Mutations in a minibinder against the Clp protease adaptor ClpS

The starting binder, a 78-residue miniprotein, covered one face of a helix, the neighbouring strands and part of the N-terminal segment of ClpS, an ATP-dependent Clp protease adaptor from a Saprospiraceae bacterium. All structures were computed, and each effect reflects a model's assessment of the interface rather than a measurement.

Target sequence: MSLEKTSTWESLESDVLIEENHGEVSEIIVYNDDVNTFDWVIECFMNVCNHSFEQAEQLSYLVHFKGRASVKVGVFSILRPMKDSLCEKGINAVIETVKA

Starting binder: DELLEELRRLIRKAAKFYVKIQKLIRLFKNGEMSSDEFSEEIDKAEEKYGLDYEWIQFSDNPEFKEDVEEEEEKEEEQ

Backbone model:
Amino acid sequence: MSLEKTSTWESLESDVLIEENHGEVSEIIVYNDDVNTFDWVIECFMNVCNHSFEQAEQLSYLVHFKGRASVKVGVFSILRPMKDSLCEKGINAVIETVKA
Amino acid sequence: DELLEELRRLIRKAAKFYVKIQKLIRLFKNGEMSSDEFSEEIDKAEEKYGLDYEWIQFSDNPEFKEDVEEEEEKEEEQ
């Protein structure tokens, strides 16, 4: 098995365990608008949320055609600067608490 | 243990969704699929994999990607 595969899983497990001990898990929801181009939204997701081009493209299409999508899940303190950066770039982003 | 098993299950479903959506985007960009058809196929993929959008960012997990791509290739060959 590759180190990347194991590393990614351990990272996800760490985020969940931290939530149980230190706070709630949150997510950034992005809502569609008719102002931003696909290219701009993709670039924002790559630069702010650290997504690959393919994942950013997929998310941007989901936002457009479904009206909204969850683009990042994590601890609120980590998500807040990401959400603020998206908003500064003109993206309609909010943080919501993930319910169990 | 139950929480970890549930996360693994969700990530595997998200990986299947990711691969399917990638194929749909390719078809749409190539002009082989209309906007209405694209939206319908997205709805079908969501229903099939039982996944809310919240977990899609974990779908590019290399642990499951290889197995999912093999499963999708077999389905297309039928």

The binder's first two helices lay against the target helix running from Glu54 to Lys66, and the loop that followed them reached toward target Lys72 and Val73. Every mutation was in the binder. Each mutant was built from and compared with the parent, meaning the best design up to that point.

Mutant 1 carried F17Y/S35D/E54N/S59V. Phe17 had packed on target Leu62, Ser35 and Ser59 had grazed target Phe65 and Gln55, respectively, and binder Glu54 had sat near the like-charged target Glu27. Per the model, the set probably enhanced recognition of the target, and it became the parent. Asn54 hydrogen-bonded to the backbone of target Ser70 and Asp35 packed on Phe65, whereas Tyr17 made only glancing contact and Val59 none that lasted. Relief of charge repulsion plausibly helped, although no mutation was isolated.

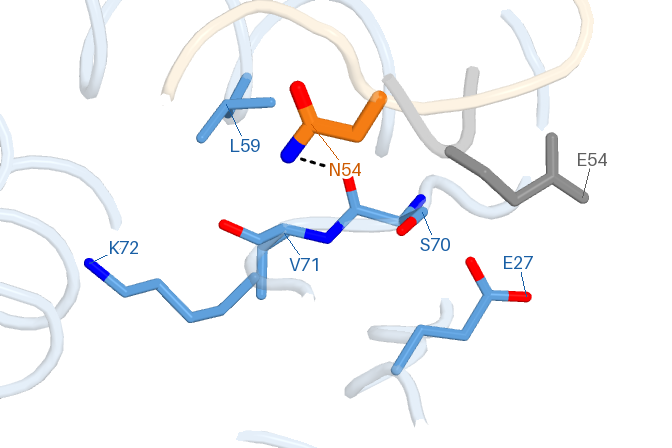
E54N is shown near target Glu27 and Ser70, with the old side chain gray, the new one orange and target residues blue. Dashes in these pictures mark polar contacts in a single prediction; the text goes by what most predictions agree on, which may be fewer bonds.

Mutant 2 carried Q22T/D35E/I56Q/D60E. Gln22 had hydrogen-bonded to the backbone of target Glu54, and Asp35 and Asp60 had packed on target Phe65 and Gln55. Ile56, in the loop, had lain against target Gln55, Gln58 and Leu59. The combination greatly weakened predicted affinity and was discarded. The model could not place this binder reliably, so no new contacts could be read. Losing a nonpolar side chain at 56 was one possible cause.

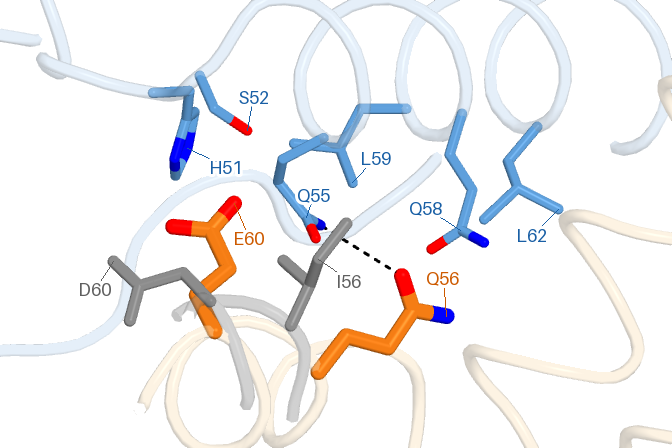
I56Q and D60E are shown with target Gln55, Gln58 and Leu59.

Mutant 3 carried I21V/Y53I. Ile21, in the first helix, had packed on target Gln58, while loop residue Tyr53 had only brushed target Lys99. Placed in the parent, the pair shifted predicted binding favorably and was carried forward. Val21 still met Gln58, and Ile53 now packed on target Val73. A branched aliphatic side chain may have suited that nonpolar strand residue, though binder Asp60 also gained a hydrogen bond to target Ser52.

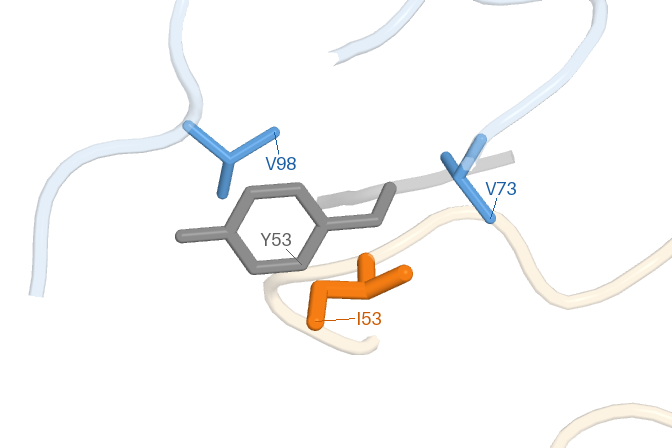
Y53I is shown with target Val73 and Val98, with the old binder laid onto the new pose.

Mutant 4 carried I56V/F64W. Ile56 had contacted target Gln55, Gln58 and Leu59, and Phe64, in the third helix, had rested on target Trp9. The computed effect on binding was negative, and the parent was retained. Val56 no longer reached Gln58, while Trp64 spread over target Thr8, Trp9 and Leu12. The shorter side chain may have underfilled its site in this pose, or the larger ring may have fitted poorly.

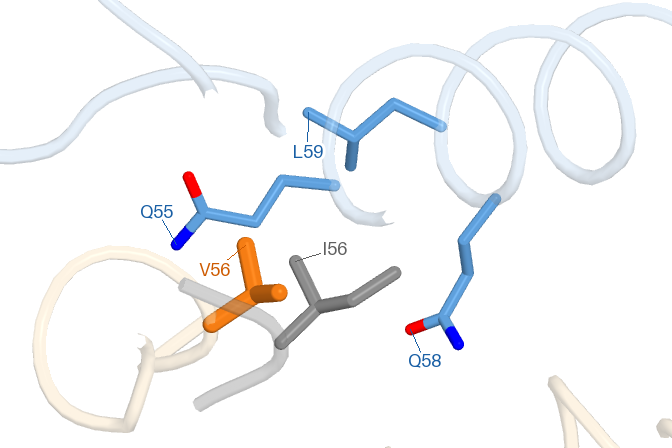
I56V is shown with target Gln55, Gln58 and Leu59.

Mutant 5 carried D67F alone, at a third-helix position that had made no persistent contact. With this change, predicted affinity climbed sharply, and the mutant became the parent. Phe67 did not engage the target either, but the pose shifted. Binder Trp55 now packed on target Gln55 and Gln58 and hydrogen-bonded to the latter, Ile56 moved toward target His51, Ser70 and Val71, and Ile53 left target Val73. The benefit appeared indirect, perhaps arising from altered packing within the binder.

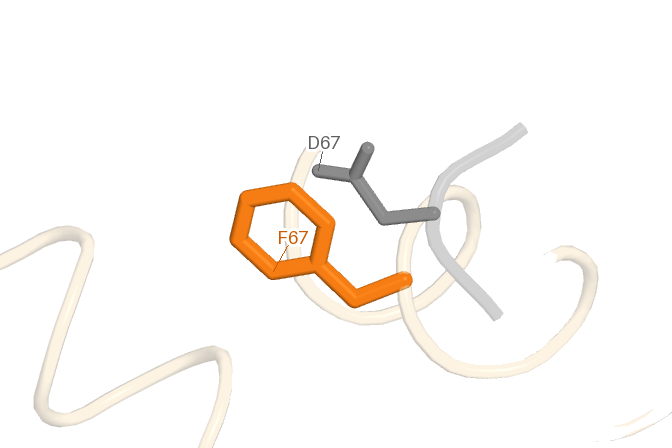
D67F is shown, with no target residue close enough to draw.

Mutant 6 carried Y18H/I25M/E46Y/I56T. Tyr18 had packed on target Gln55 and Gln58, and Ile25 on target Gln58 and Tyr61. Glu46 had formed a salt bridge with target Lys66, and Ile56 had met target His51, Ser70 and Val71. For this variant, predicted affinity fell far below that of the parent, which was kept. His18 held Gln58 but lost Gln55, Tyr46 lost hold of the target, Met25 added target Glu57, and Thr56 lay on target Leu59 and Val71. The missing salt bridge and a hydroxyl against nonpolar residues could both have contributed.

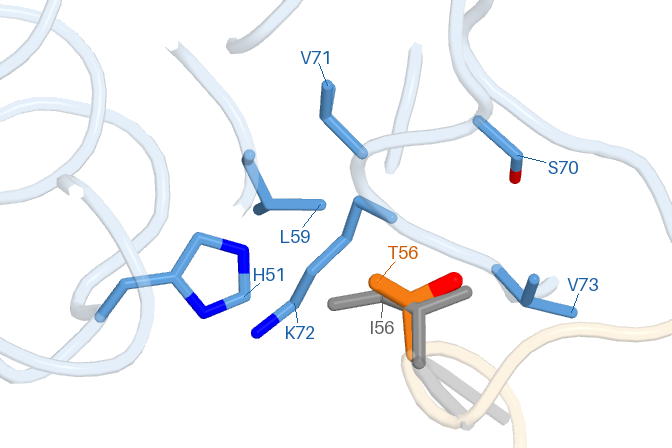
I56T is shown with target His51, Leu59, Ser70 and Val71.

Mutant 7 carried Y49L/N61D. Neither Tyr49, in the second helix, nor Asn61, in the loop, had been in stable contact with the target. According to the model, the pair probably impaired recognition, and it was set aside. Both new residues also stayed clear of the target, so the contacts offered no explanation.

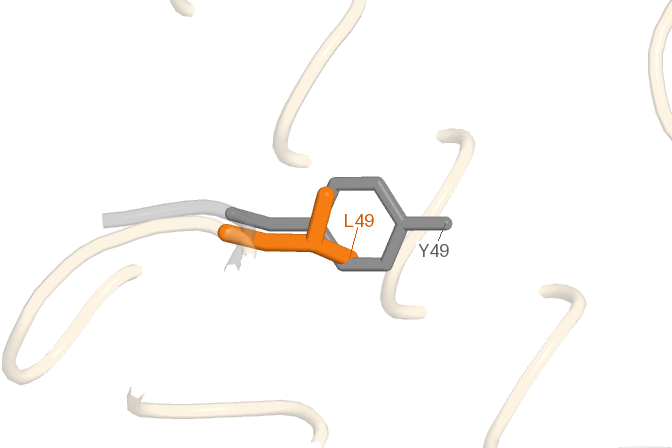
Y49L is shown, with no target residue within drawing range.

Mutant 8 carried F38W/D43N, both in the second helix. Phe38 had packed on target Tyr61 and Phe65, and Asp43 had formed a salt bridge with target Lys66. The pair weakened modelled affinity and was not kept. Trp38 met the same rings, while Asn43 made only a neutral hydrogen bond to Lys66. Weaker electrostatic attraction was a likely cause, though the bulk of tryptophan could not be excluded.

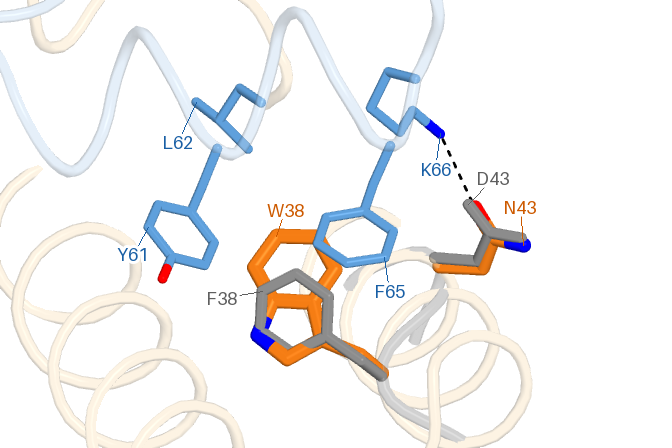
F38W and D43N are shown with target Tyr61, Phe65 and Lys66, with the old binder superposed on the new pose.

Mutant 9 carried W55L/I56D. Trp55 had covered target Gln55, Gln58 and Leu59, and Ile56 had lain against target His51, Ser70 and Val71. Introduced into the parent, the pair shifted predicted binding very unfavorably and was dropped. Leu55 scarcely reached the glutamines and could not replace the indole's hydrogen bond, while Asp56 turned to a salt bridge with target Lys72. That ion pair apparently could not compensate for the lost packing.

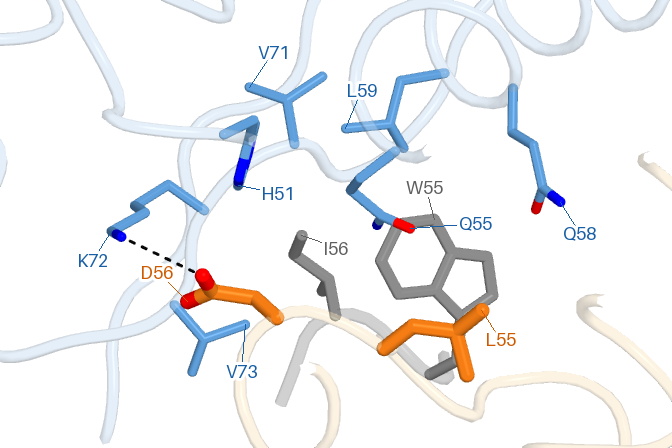
I56D and W55L are shown with target Gln55, Gln58, Leu59 and Lys72.

Mutant 10 carried D52G, at a loop position that had no lasting contact. The predicted effect on binding was essentially neutral, and the parent stood. Gly52 likewise stayed off the target, suggesting that the aspartate side chain had contributed little.

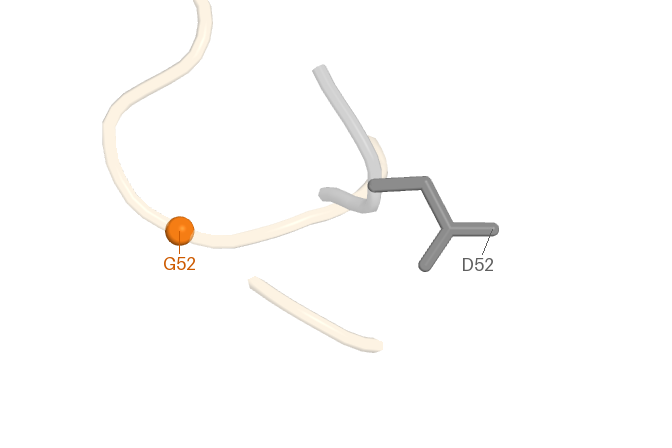
D52G is shown with the old binder laid onto the new pose and no target residue near enough to draw.

Mutant 11 carried Q22K/I42V/N54T/I56Y. Gln22 had hydrogen-bonded to target Gln58, and Asn54 to the backbone of target Ser70. Ile42 had packed on target Leu62 and Lys66, and Ile56 on target His51, Ser70 and Val71. With these changes, computed affinity dropped steeply, and the parent was retained. Lys22 paired with target Glu54, and Tyr56 made broad contact, including hydrogen bonds to target Ser70 and Lys72. However, Val42 lost Leu62, Thr54 lost its hydrogen bond, and binder Trp55 lost its bond to Gln58. The large ring at 56 may have displaced the loop.

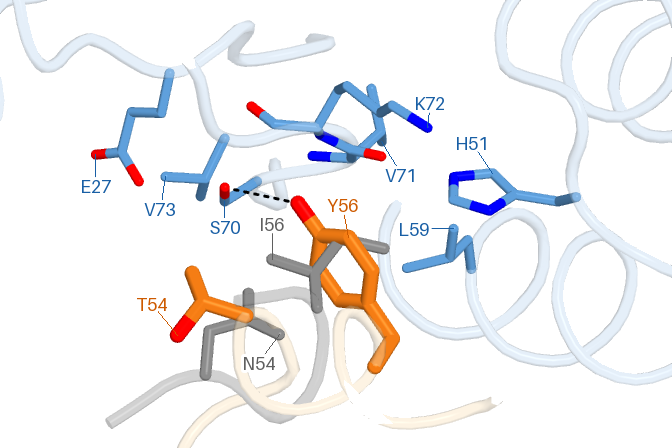
I56Y and N54T are shown with target His51, Ser70, Val71 and Lys72.

Mutant 12 carried F28Y, where the first-helix phenylalanine had packed on target Tyr61 and Phe65. Predicted affinity stayed about level, and the parent was unchanged. Tyr28 met the same residues, so the ring seemed to do the work, with the hydroxyl merely tolerated.

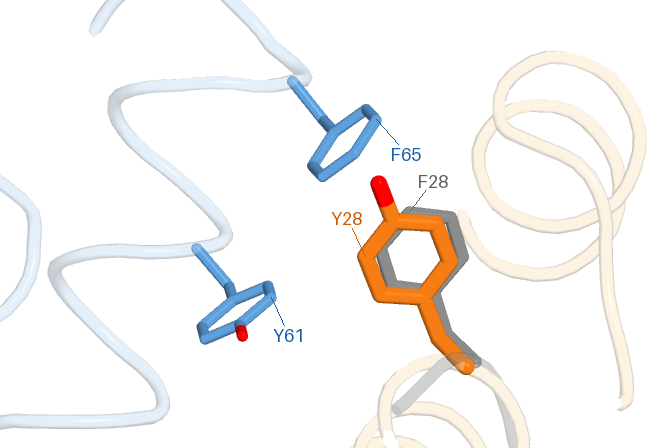
F28Y is shown with target Tyr61 and Phe65.

Mutant 13 carried F28R/K29A/F38H/N54D. Both phenylalanines had packed on target Tyr61 and Phe65, Lys29 had formed a salt bridge with target Glu57, and Asn54 had bonded to target Ser70. Per the model, the set probably impaired recognition severely, and it was discarded. Arg28 and His38 still met the rings, but with more polar side chains. Ala29 lost the salt bridge, and Asp54 put a negative charge back near target Glu27. Any of these could have been costly.

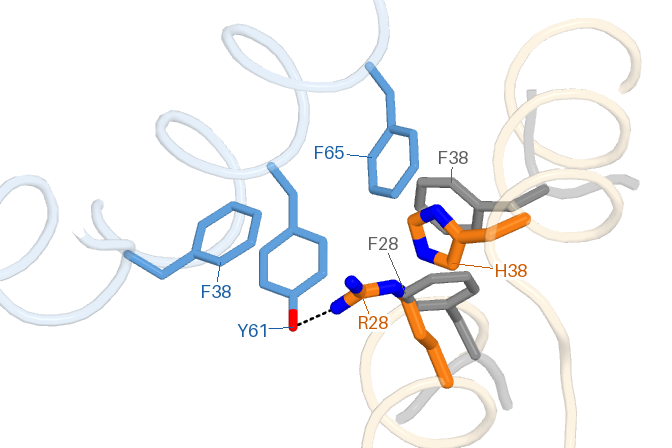
F28R and F38H are shown with the target's Tyr61, Phe65 and its own Phe38.

Mutant 14 carried Y18I/S39M/I42D/V59E. Tyr18 had packed on target Gln55 and Gln58, Ser39 had grazed target Phe65, Ile42 had met target Leu62 and Lys66, and Val59 had touched Gln55. The set greatly weakened predicted affinity and was not adopted. Met39 packed on Phe65, and Asp42 and Glu59 formed salt bridges with target Lys66 and Lys72, respectively. Ile18 kept only its packing on Gln58, and Asp42 gave up Leu62. New ion pairs again seemed a poor exchange for packing.

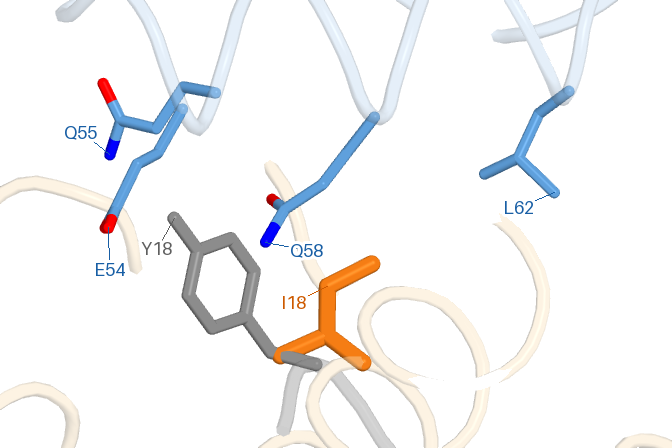
Y18I is shown with target Glu54, Gln55, Gln58 and Leu62.

Mutant 15 carried Y18T/F38I/S39Y/I42R. Tyr18 had lain on target Gln55 and Gln58, while Phe38, Ser39 and Ile42 had together faced target Tyr61, Leu62, Phe65 and Lys66. Placed in the parent, the set shifted modelled binding far in the unfavorable direction and was dropped. No reliable pose emerged. Removing aromatic rings from both helices and putting arginine near Lys66 were plausible but unconfirmed causes.

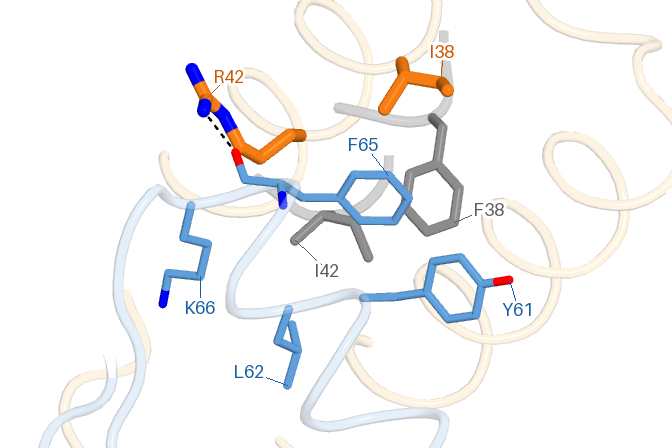
I42R and F38I are shown with target Tyr61, Leu62, Phe65 and Lys66.

Mutant 16 carried D1S/F28Y/Y49L/I56V. Asp1 and Tyr49 had made no stable contact, Phe28 had packed on target Tyr61 and Phe65, and Ile56 on target His51, Ser70 and Val71. The predicted effect on binding was positive, and the set was kept. Ser1 and Leu49 stayed off the target, and Tyr28 preserved the ring contacts. Val56 packed on target Leu59, Ser70 and Val71, while binder Ile53 settled onto target Glu27, Val73 and Val98. Valine may have let the loop seat better in this pose, unlike the earlier pose of mutant 4. Still, I56V and Y49L had each appeared in a pair predicted to bind worse, and neither was tested alone.

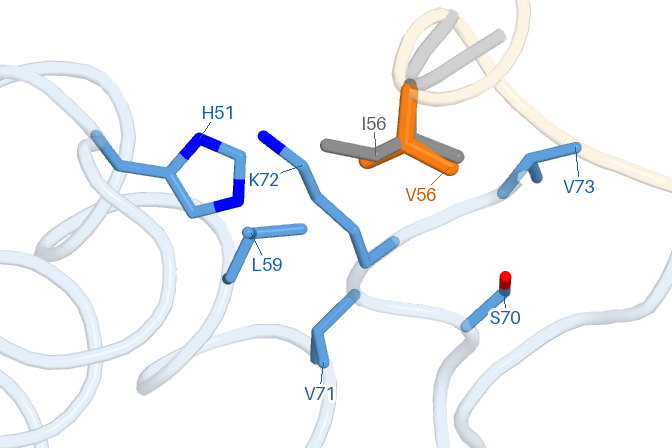
I56V is shown with target His51, Leu59, Ser70 and Val71.

Mutant 16 was the best design overall, combining the mutations of mutants 1, 3, 5 and 16. Its interface was modelled with confidence, and its predicted binding far exceeded that of the starting binder.

Final binder: SELLEELRRLIRKAAKYYVKVQKLIRLYKNGEMSDDEFSEEIDKAEEKLGLDINWVQFVDNPEFKEFVEEEEEKEEEQ

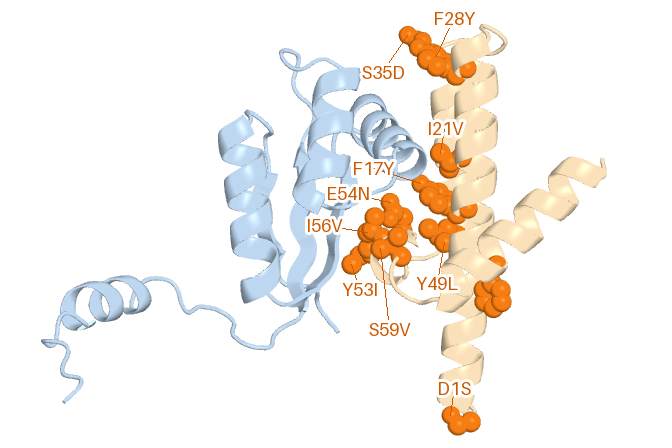
The final complex is shown with the target pale blue, the binder pale orange and side chains that differ from the start as orange spheres.

The predictions favored a binder that covered the target helix with aromatic and aliphatic side chains, although most evidence came from combined mutations. Binder Tyr18 and Trp55 lay over target Gln55 and Gln58, supported by Val21, Ile25 and the hydrogen bonds of Gln22. Target Tyr61 and Phe65 were best met by phenylalanine or tyrosine at 28 and phenylalanine at 38, and target Leu62 by isoleucine at 42. Complementary charges flanked this core, with binder Lys29 opposite target Glu57, and binder Asp43 and Glu46 opposite target Lys66.

In the binder loop, the model favored isoleucine at 53 against target Val73 and Val98, neutral asparagine at 54, and valine or isoleucine at 56 near target Leu59 and Val71. Phenylalanine at 67 was favored despite lying off the interface. The predictions argued against an acidic residue at 54 near target Glu27, polar or bulky residues at 56, smaller residues at 18 or 55, removal of the flanking salt bridges, and new ion pairs gained at the expense of packing.